The target is a DUF3168 domain-containing protein from Exiguobacterium.

Target sequence: MNGILYELQVALLMRLKALVGVPVFDYVAKGTALPYVTIGEYTGVLFDAKDFDGLEPTVTLHAWSEAKGKAEAMKLLAKMEDALRDPLPLREGHSVIVQRPEFQTVLQEGTNITSYSGDVNTYHGVLRVRFKIIKGVI

Starting binder sequence: GLSKADVLEIADELIERAIRYVRRRGYRRLRFEINFYPDGTVIIDFFAKFTNDPDEPWELIREVYLDMLTMELEDVLAAIRREN

This is the structural model for those sequences.
Amino acid sequence: MNGILYELQVALLMRLKALVGVPVFDYVAKGTALPYVTIGEYTGVLFDAKDFDGLEPTVTLHAWSEAKGKAEAMKLLAKMEDALRDPLPLREGHSVIVQRPEFQTVLQEGTNITSYSGDVNTYHGVLRVRFKIIKGVI
Amino acid sequence: GLSKADVLEIADELIERAIRYVRRRGYRRLRFEINFYPDGTVIIDFFAKFTNDPDEPWELIREVYLDMLTMELEDVLAAIRREN
Repeated sequence: MNGILYELQVALLMRLKALVGVPVFDYVAKGTALPYVTIGEYTGVLFDAKDFDGLEPTVTLHAWSEAKGKAEAMKLLAKMEDALRDPLPLREGHSVIVQRPEFQTVLQEGTNITSYSGDVNTYHGVLRVRFKIIKGVI
Repeated sequence: GLSKADVLEIADELIERAIRYVRRRGYRRLRFEINFYPDGTVIIDFFAKFTNDPDEPWELIREVYLDMLTMELEDVLAAIRREN
């Protein structure tokens, strides 16, 4: 039986690939064209609850854009948030009972200060989503 | 090599073992972090504490290093399973 984090990533990939409208990767090859979305870091807390067997992971998602301003990255974040409005169906009987955004921002990355045009920069959207997931029973 | 999906499968196994460890040792809370680095290094950290007090500091109880470029999933899982 696959565990919660494995199945969470499978479900995240499927939902985001279906709804975000740009490529979505868990791995990015060098030279991959922008824009795209990646599934990044996982953190989590376990409750000491005898009446609850599961995890509370937080997943960090990234949107990467090369554009004249923040608008494309902000639009990607909005699409990602919309795609994740409804709880993810997980395989193996795992059950998502909380799914909510905790944090989002857009940062300018990889400054292009040496560019005399200055019109195009790398923008990085970050969306952090909190989950509470009950482990499925074999 | 390991994919990110492989790393998460490994992490799920480690979480199960960490849960048994913290329960046996009397810890109340367990926290984990999975960090991916550009060179293919993955660091999986486990933290625990004895109470639900938000002011109690987390104690690092285990740190696992994975190399996505050179390690194989079944070898890692076998090694983890041999520990217990």

Every structure and effect described here is a computed prediction, and none rests on a binding measurement.

The first mutant, R29V/F32Q, sharply decreases predicted affinity relative to the starting binder, which remains the parent. Both swaps lie in the binder's first strand. In the parent, R29 rests against target F47, while F32 touches target L5, T43, G44 and L55 and forms a backbone hydrogen bond with G44. The mutant shifts to a different pose, with V29 grazing target G110 and Q32 bonding to the backbone of target Q108. Removing an aromatic ring from a greasy patch is a plausible cause, though the two swaps cannot be separated.

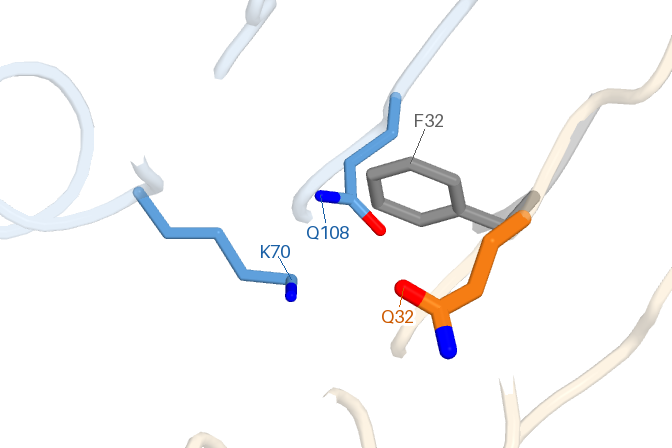
F32Q near target K70 and Q108, with the old binder laid onto the new pose; the old side chain is gray, the new one orange and the target's residues blue. Each close-up shows one of several predicted models, with close polar atoms joined by dashes; only those that persist from model to model count as bonds in the text.

With I34Y, predicted affinity decreases steeply. Binder I34, further along the same strand, pairs its backbone with target Y42 and also lies against that residue. The tyrosine mutant cannot be placed reliably on the target. Isoleucine is compact and favors strands, and a long phenol ring may simply not fit here.

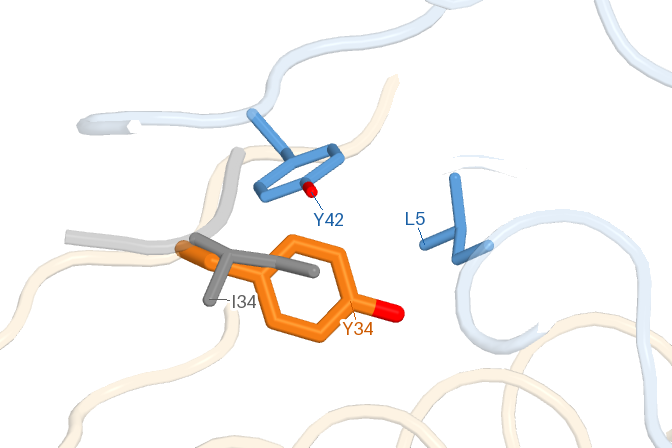
I34Y with target L5 and Y42.

L8K also brings a large decrease in predicted affinity. L8, on the binder's first helix, nestles among target L5, Q9 and Y42. Lysine still reaches L5 and Y42 and makes a hydrogen bond to Q9, but binder I34 loses its side-chain contact with Y42. New hydrogen bonds from binder R23, R28 and R29 do not compensate. The likely lesson is that a charge is costly in this largely nonpolar site, even when it finds a polar partner.

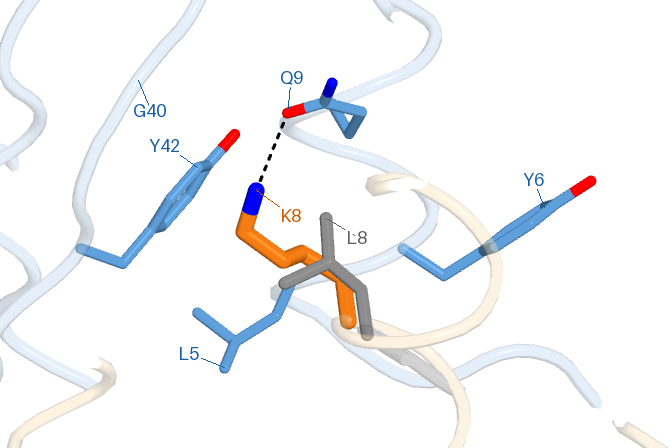
L8K with target L5, Y6, Q9, G40 and Y42.

For D12A/F32L, predicted affinity decreases greatly. In the parent, D12 of the first helix sits against target G3 and L5 and hydrogen-bonds to the backbone of L5 and Y6. Alanine cannot make those bonds, and leucine offers less surface than F32 to the patch around target L5 and L55. No dependable complex emerges, and either swap could be responsible.

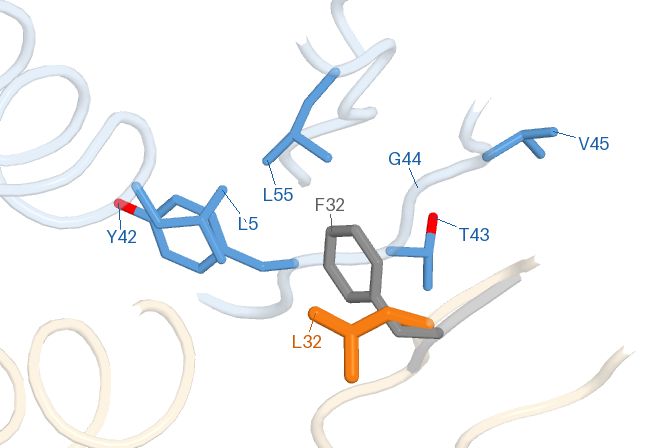
F32L with target L5, Y42, T43, G44, V45 and L55, the mutant laid onto the parent's pose.

D12L on its own decreases predicted affinity by a wide margin, again leaving the binding mode uncertain. Target L5 and Y6 lie at the start of a helix, where backbone NH groups lack partners within the helix. An aspartate can cap such an end, accepting hydrogen bonds and complementing its partial positive charge. Leucine is similar in shape but can do neither, which suggests that polarity matters at this position.

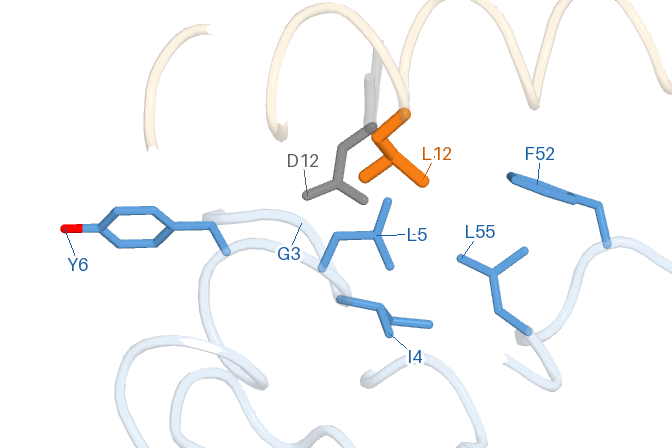
D12L with target G3, I4, L5, Y6, F52 and L55.

A large decrease in predicted affinity follows from A11K. Binder A11, in the same helix, only brushes target L5, yet the lysine mutant has no trustworthy placement. So light a contact explains little. Possibly alanine suits the spot because it is small, and a long, charged side chain crowds the approach to L5.

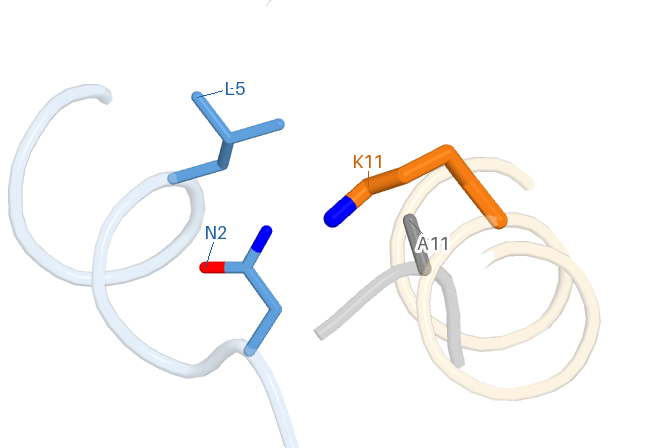
A11K with target N2 and L5.

R28I leaves predicted affinity essentially unchanged, and the swap is not kept. R28, at the start of the binder's first strand, leans on target D48 and forms a salt bridge with it. Isoleucine gives up both interactions, while its backbone gains a hydrogen bond with target A49. Either the exchange is even or this salt bridge contributes little, as is common for charges exposed to water.

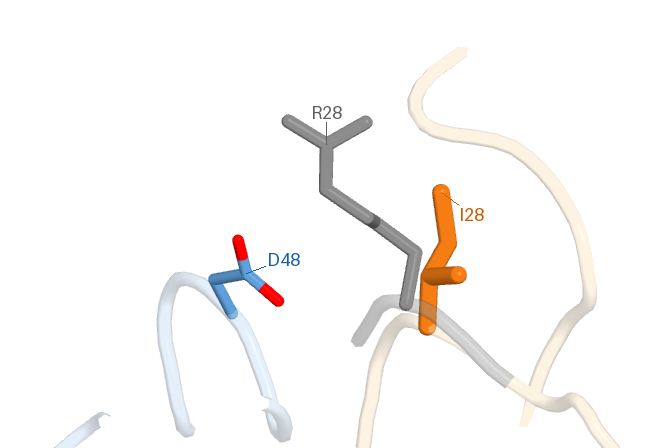
R28I with target D48.

Predicted affinity decreases with E16W. The parent's E16, on the first helix, forms a salt bridge with target K135, whereas tryptophan lies against G54 and K135 without pairing charges. Nearby, binder R23 gains contacts with target K50 and F52, and binder R28 stops leaning on D48 and bonds to A49. The large ring seems a poor fit for this polar spot, although the rearrangements make the cause hard to isolate.

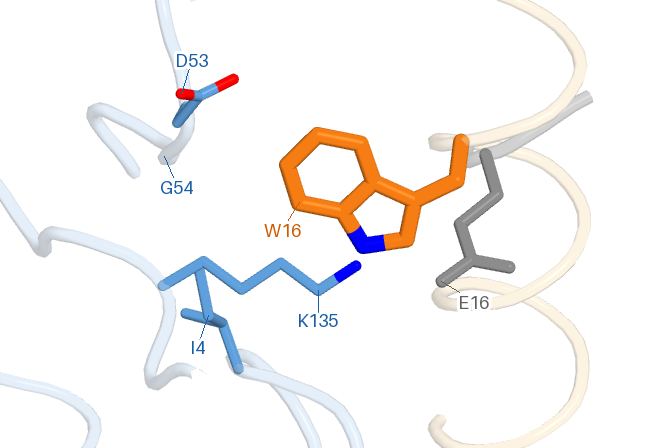
E16W with target I4, D53, G54 and K135.

L8M increases predicted affinity substantially, and this mutant becomes the parent. Methionine keeps the leucine's contacts with target L5, Q9 and Y42 and adds Y6. Elsewhere, the backbone of binder K4 gains a hydrogen bond to target D26 and binder F36 settles against target G40, while binder R28 draws away from D48 and nears the like-charged K50. Methionine is unbranched and flexible like lysine, but uncharged, so it probably fills the site more fully than leucine without the cost of burying a charge.

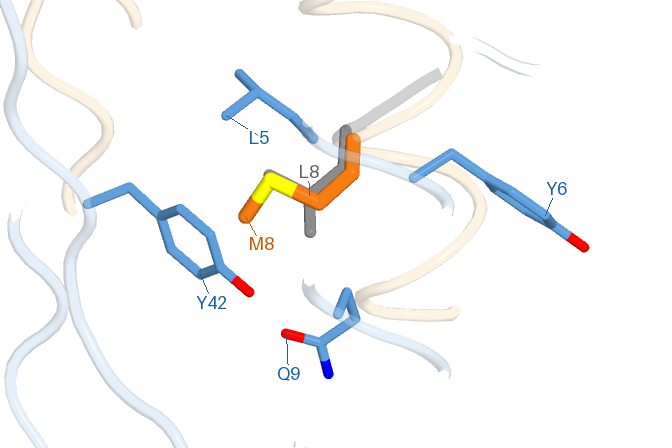
L8M with target L5, Y6, Q9 and Y42.

On this new parent, F32H causes a severe decrease in predicted affinity. The mutant has no convincing docked position in which to reproduce the phenylalanine's contacts with target L5, T43, G44 and L55. Histidine preserves a flat ring, but a smaller and more polar one, so aromatic character alone appears insufficient beside the target's leucines.

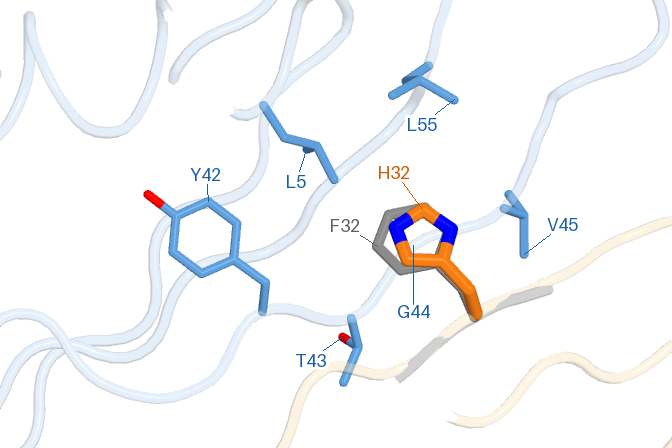
F32H with target L5, Y42, T43, G44, V45 and L55, the mutant laid onto the parent's pose.

The double mutant F32W/F36M decreases predicted affinity markedly. Tryptophan retains the backbone bond to target G44 and the contacts with L5 and T43, and it reaches Y42 and P57, but it loses L55. Further along the strand, M36 only skims target G40, which F36 covered. The larger ring may sit awkwardly, or the flat face of F36 may be missed over the glycine; this mutant cannot tell us which.

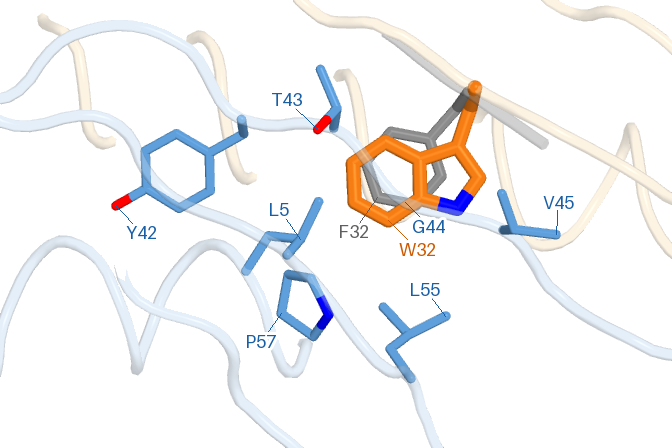
F32W with target L5, Y42, T43, G44, V45, L55 and P57.

S3T makes no appreciable difference to predicted affinity, so the parent stands. Binder S3 lies in the loop before the first helix and has only a glancing contact with target D26. Threonine has the same, as expected for a swap that keeps the hydroxyl and adds just a methyl group.

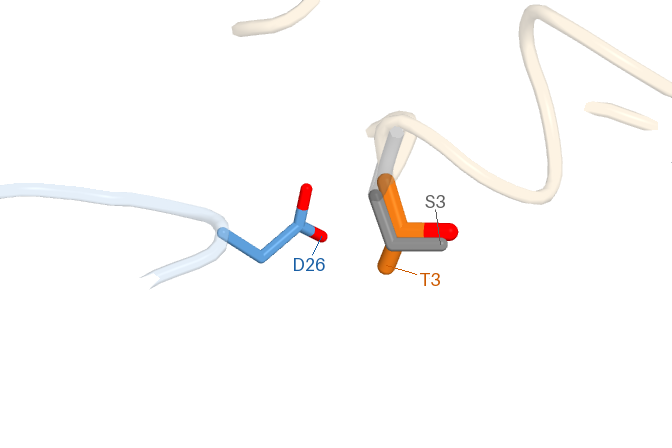
S3T with target D26.

At the same position, S3E decreases predicted affinity. Glutamate makes no lasting contact with the target, and the backbone of neighboring binder K4 loses its hydrogen bond to target D26. Repulsion between the two acidic side chains would explain why glutamate is penalized where neutral serine and threonine are accepted.

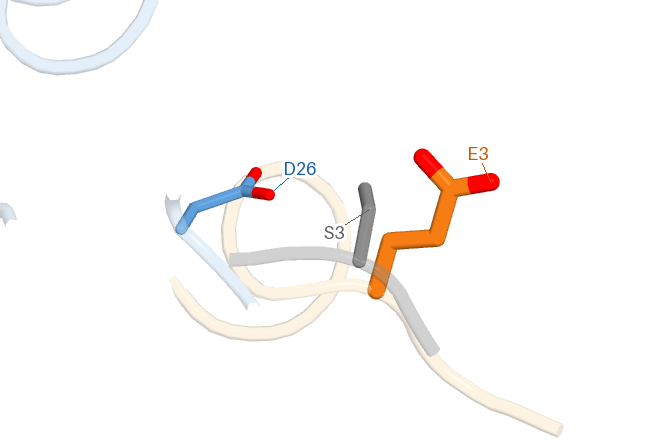
S3E with target D26.

E33R/I34P produces a heavy decrease in predicted affinity. In the parent, E33 lies against target T43 and I34 pairs with target Y42, whereas the mutant's position on the target is unresolved. Proline has no backbone NH and distorts strands, making it a natural suspect, but the charge reversal at position 33 may also contribute.

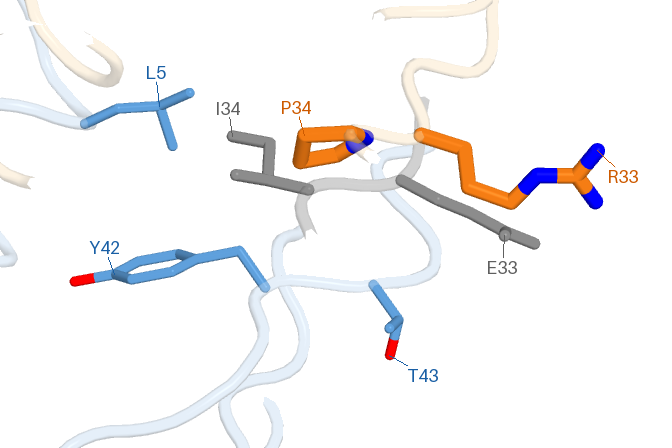
I34P and E33R with target L5, Y42 and T43.

Under M8L/E9Q, predicted affinity decreases strongly. Returning to leucine removes the contact with target Y6, along with the bond from the binder's K4 backbone to target D26 and the contact of binder F36 with target G40. Binder position 9 only grazes Y6 as either glutamate or glutamine. Since these losses mirror the gains from L8M alone, the reversion probably explains much of the result, though E9Q is not tested separately.

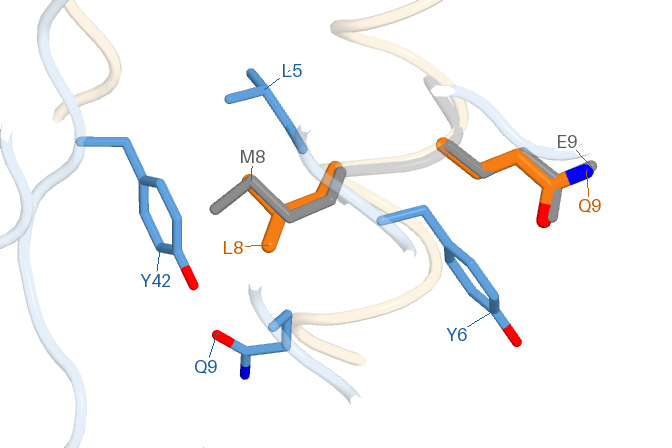
M8L and E9Q with target L5, Y6, Q9 and Y42.

I15L/M68R increases predicted affinity and takes over as the parent. In the first helix, I15 touched target L5 and L55, and leucine keeps only L55. In a binder loop, M68 had no consistent partner, but arginine forms a salt bridge with target D26, hydrogen-bonds to its backbone and lies against target Y27. Meanwhile, binder K4 loses its bond to the D26 backbone, and binder E16 loses its salt bridge with target K135, which is evidently dispensable here. Arginine is well suited to an acid flanked by an aromatic ring, but without single mutants the gain belongs to the pair.

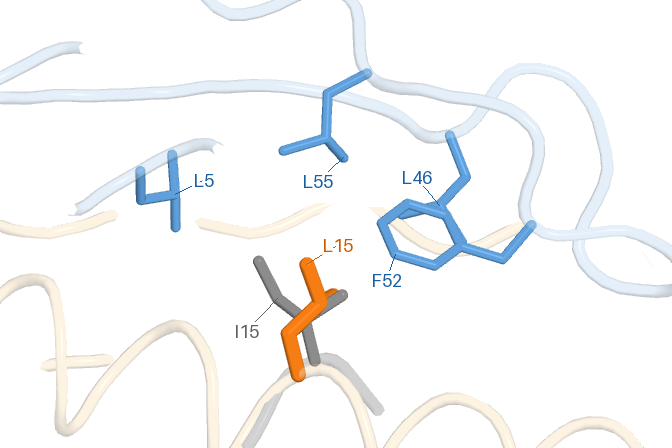
I15L with target L5, L46, F52 and L55.

D12S decreases predicted affinity, and the parent is retained. Serine stays loosely in touch with target G3, L5 and Y6 but does not reproduce the aspartate's hydrogen bonds to the backbone. The penalty is milder than that of leucine in the earlier parent, consistent with a site that tolerates a small polar group but prefers the reach and charge of a carboxylate.

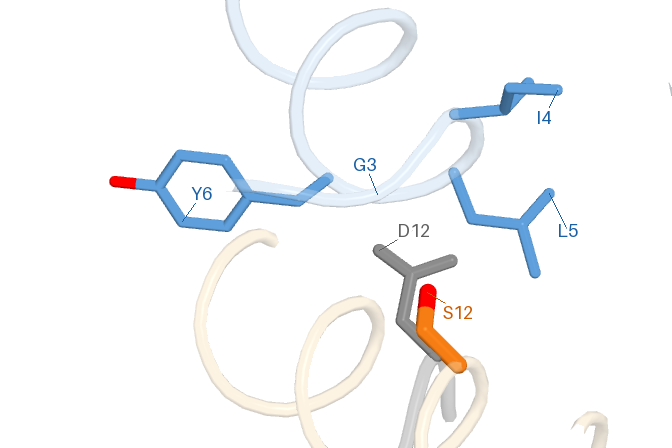
D12S with target G3, I4, L5 and Y6.

The best design overall is L8M/I15L/M68R, with a confidently modelled interface and a large increase in predicted affinity over the starting binder.

Final binder sequence: GLSKADVMEIADELLERAIRYVRRRGYRRLRFEINFYPDGTVIIDFFAKFTNDPDEPWELIREVYLDRLTMELEDVLAAIRREN

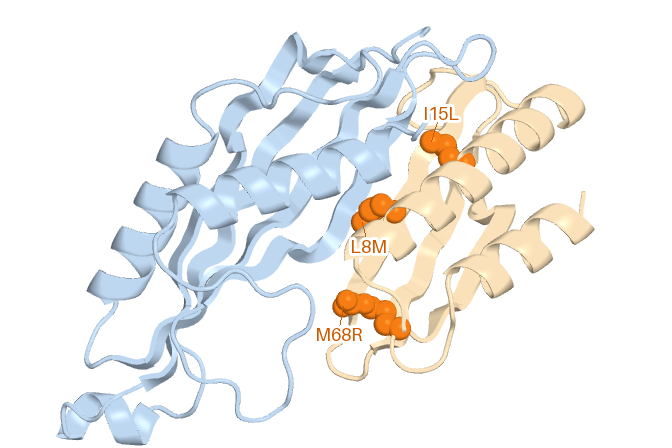
The whole final complex, with the target pale blue, the binder pale orange and the side chains that differ from the start shown as orange spheres.

The predictions favor a binder that lays a strand along the target's Y42 to L46 stretch and a helix over target L5 and Y6. On the strand, binder L30, F32 and I34 pair through their backbones with target L46, G44 and Y42. Position 32 does best as phenylalanine, reaching both target L5 and L55, and position 34 as a compact, strand-forming isoleucine. On the helix, the predictions favor flexible, nonpolar methionine at 8, a small residue at 11 and aspartate at 12 to cap the target's helix. Around target D26 and Y27, the best design uses K4 and R68, the latter introduced together with leucine at 15. Position 3 accepts serine or threonine, and position 28 can do without its salt bridge.

The swaps to avoid, on these predictions, are lysine at 8 or 11, an acid at 3, loss of the carboxylate at 12, tryptophan at 16, histidine at 32 and tyrosine at 34. Other replacements for F32, and proline at 34, are tested only alongside a second swap, but all of those mutants show large decreases in predicted affinity.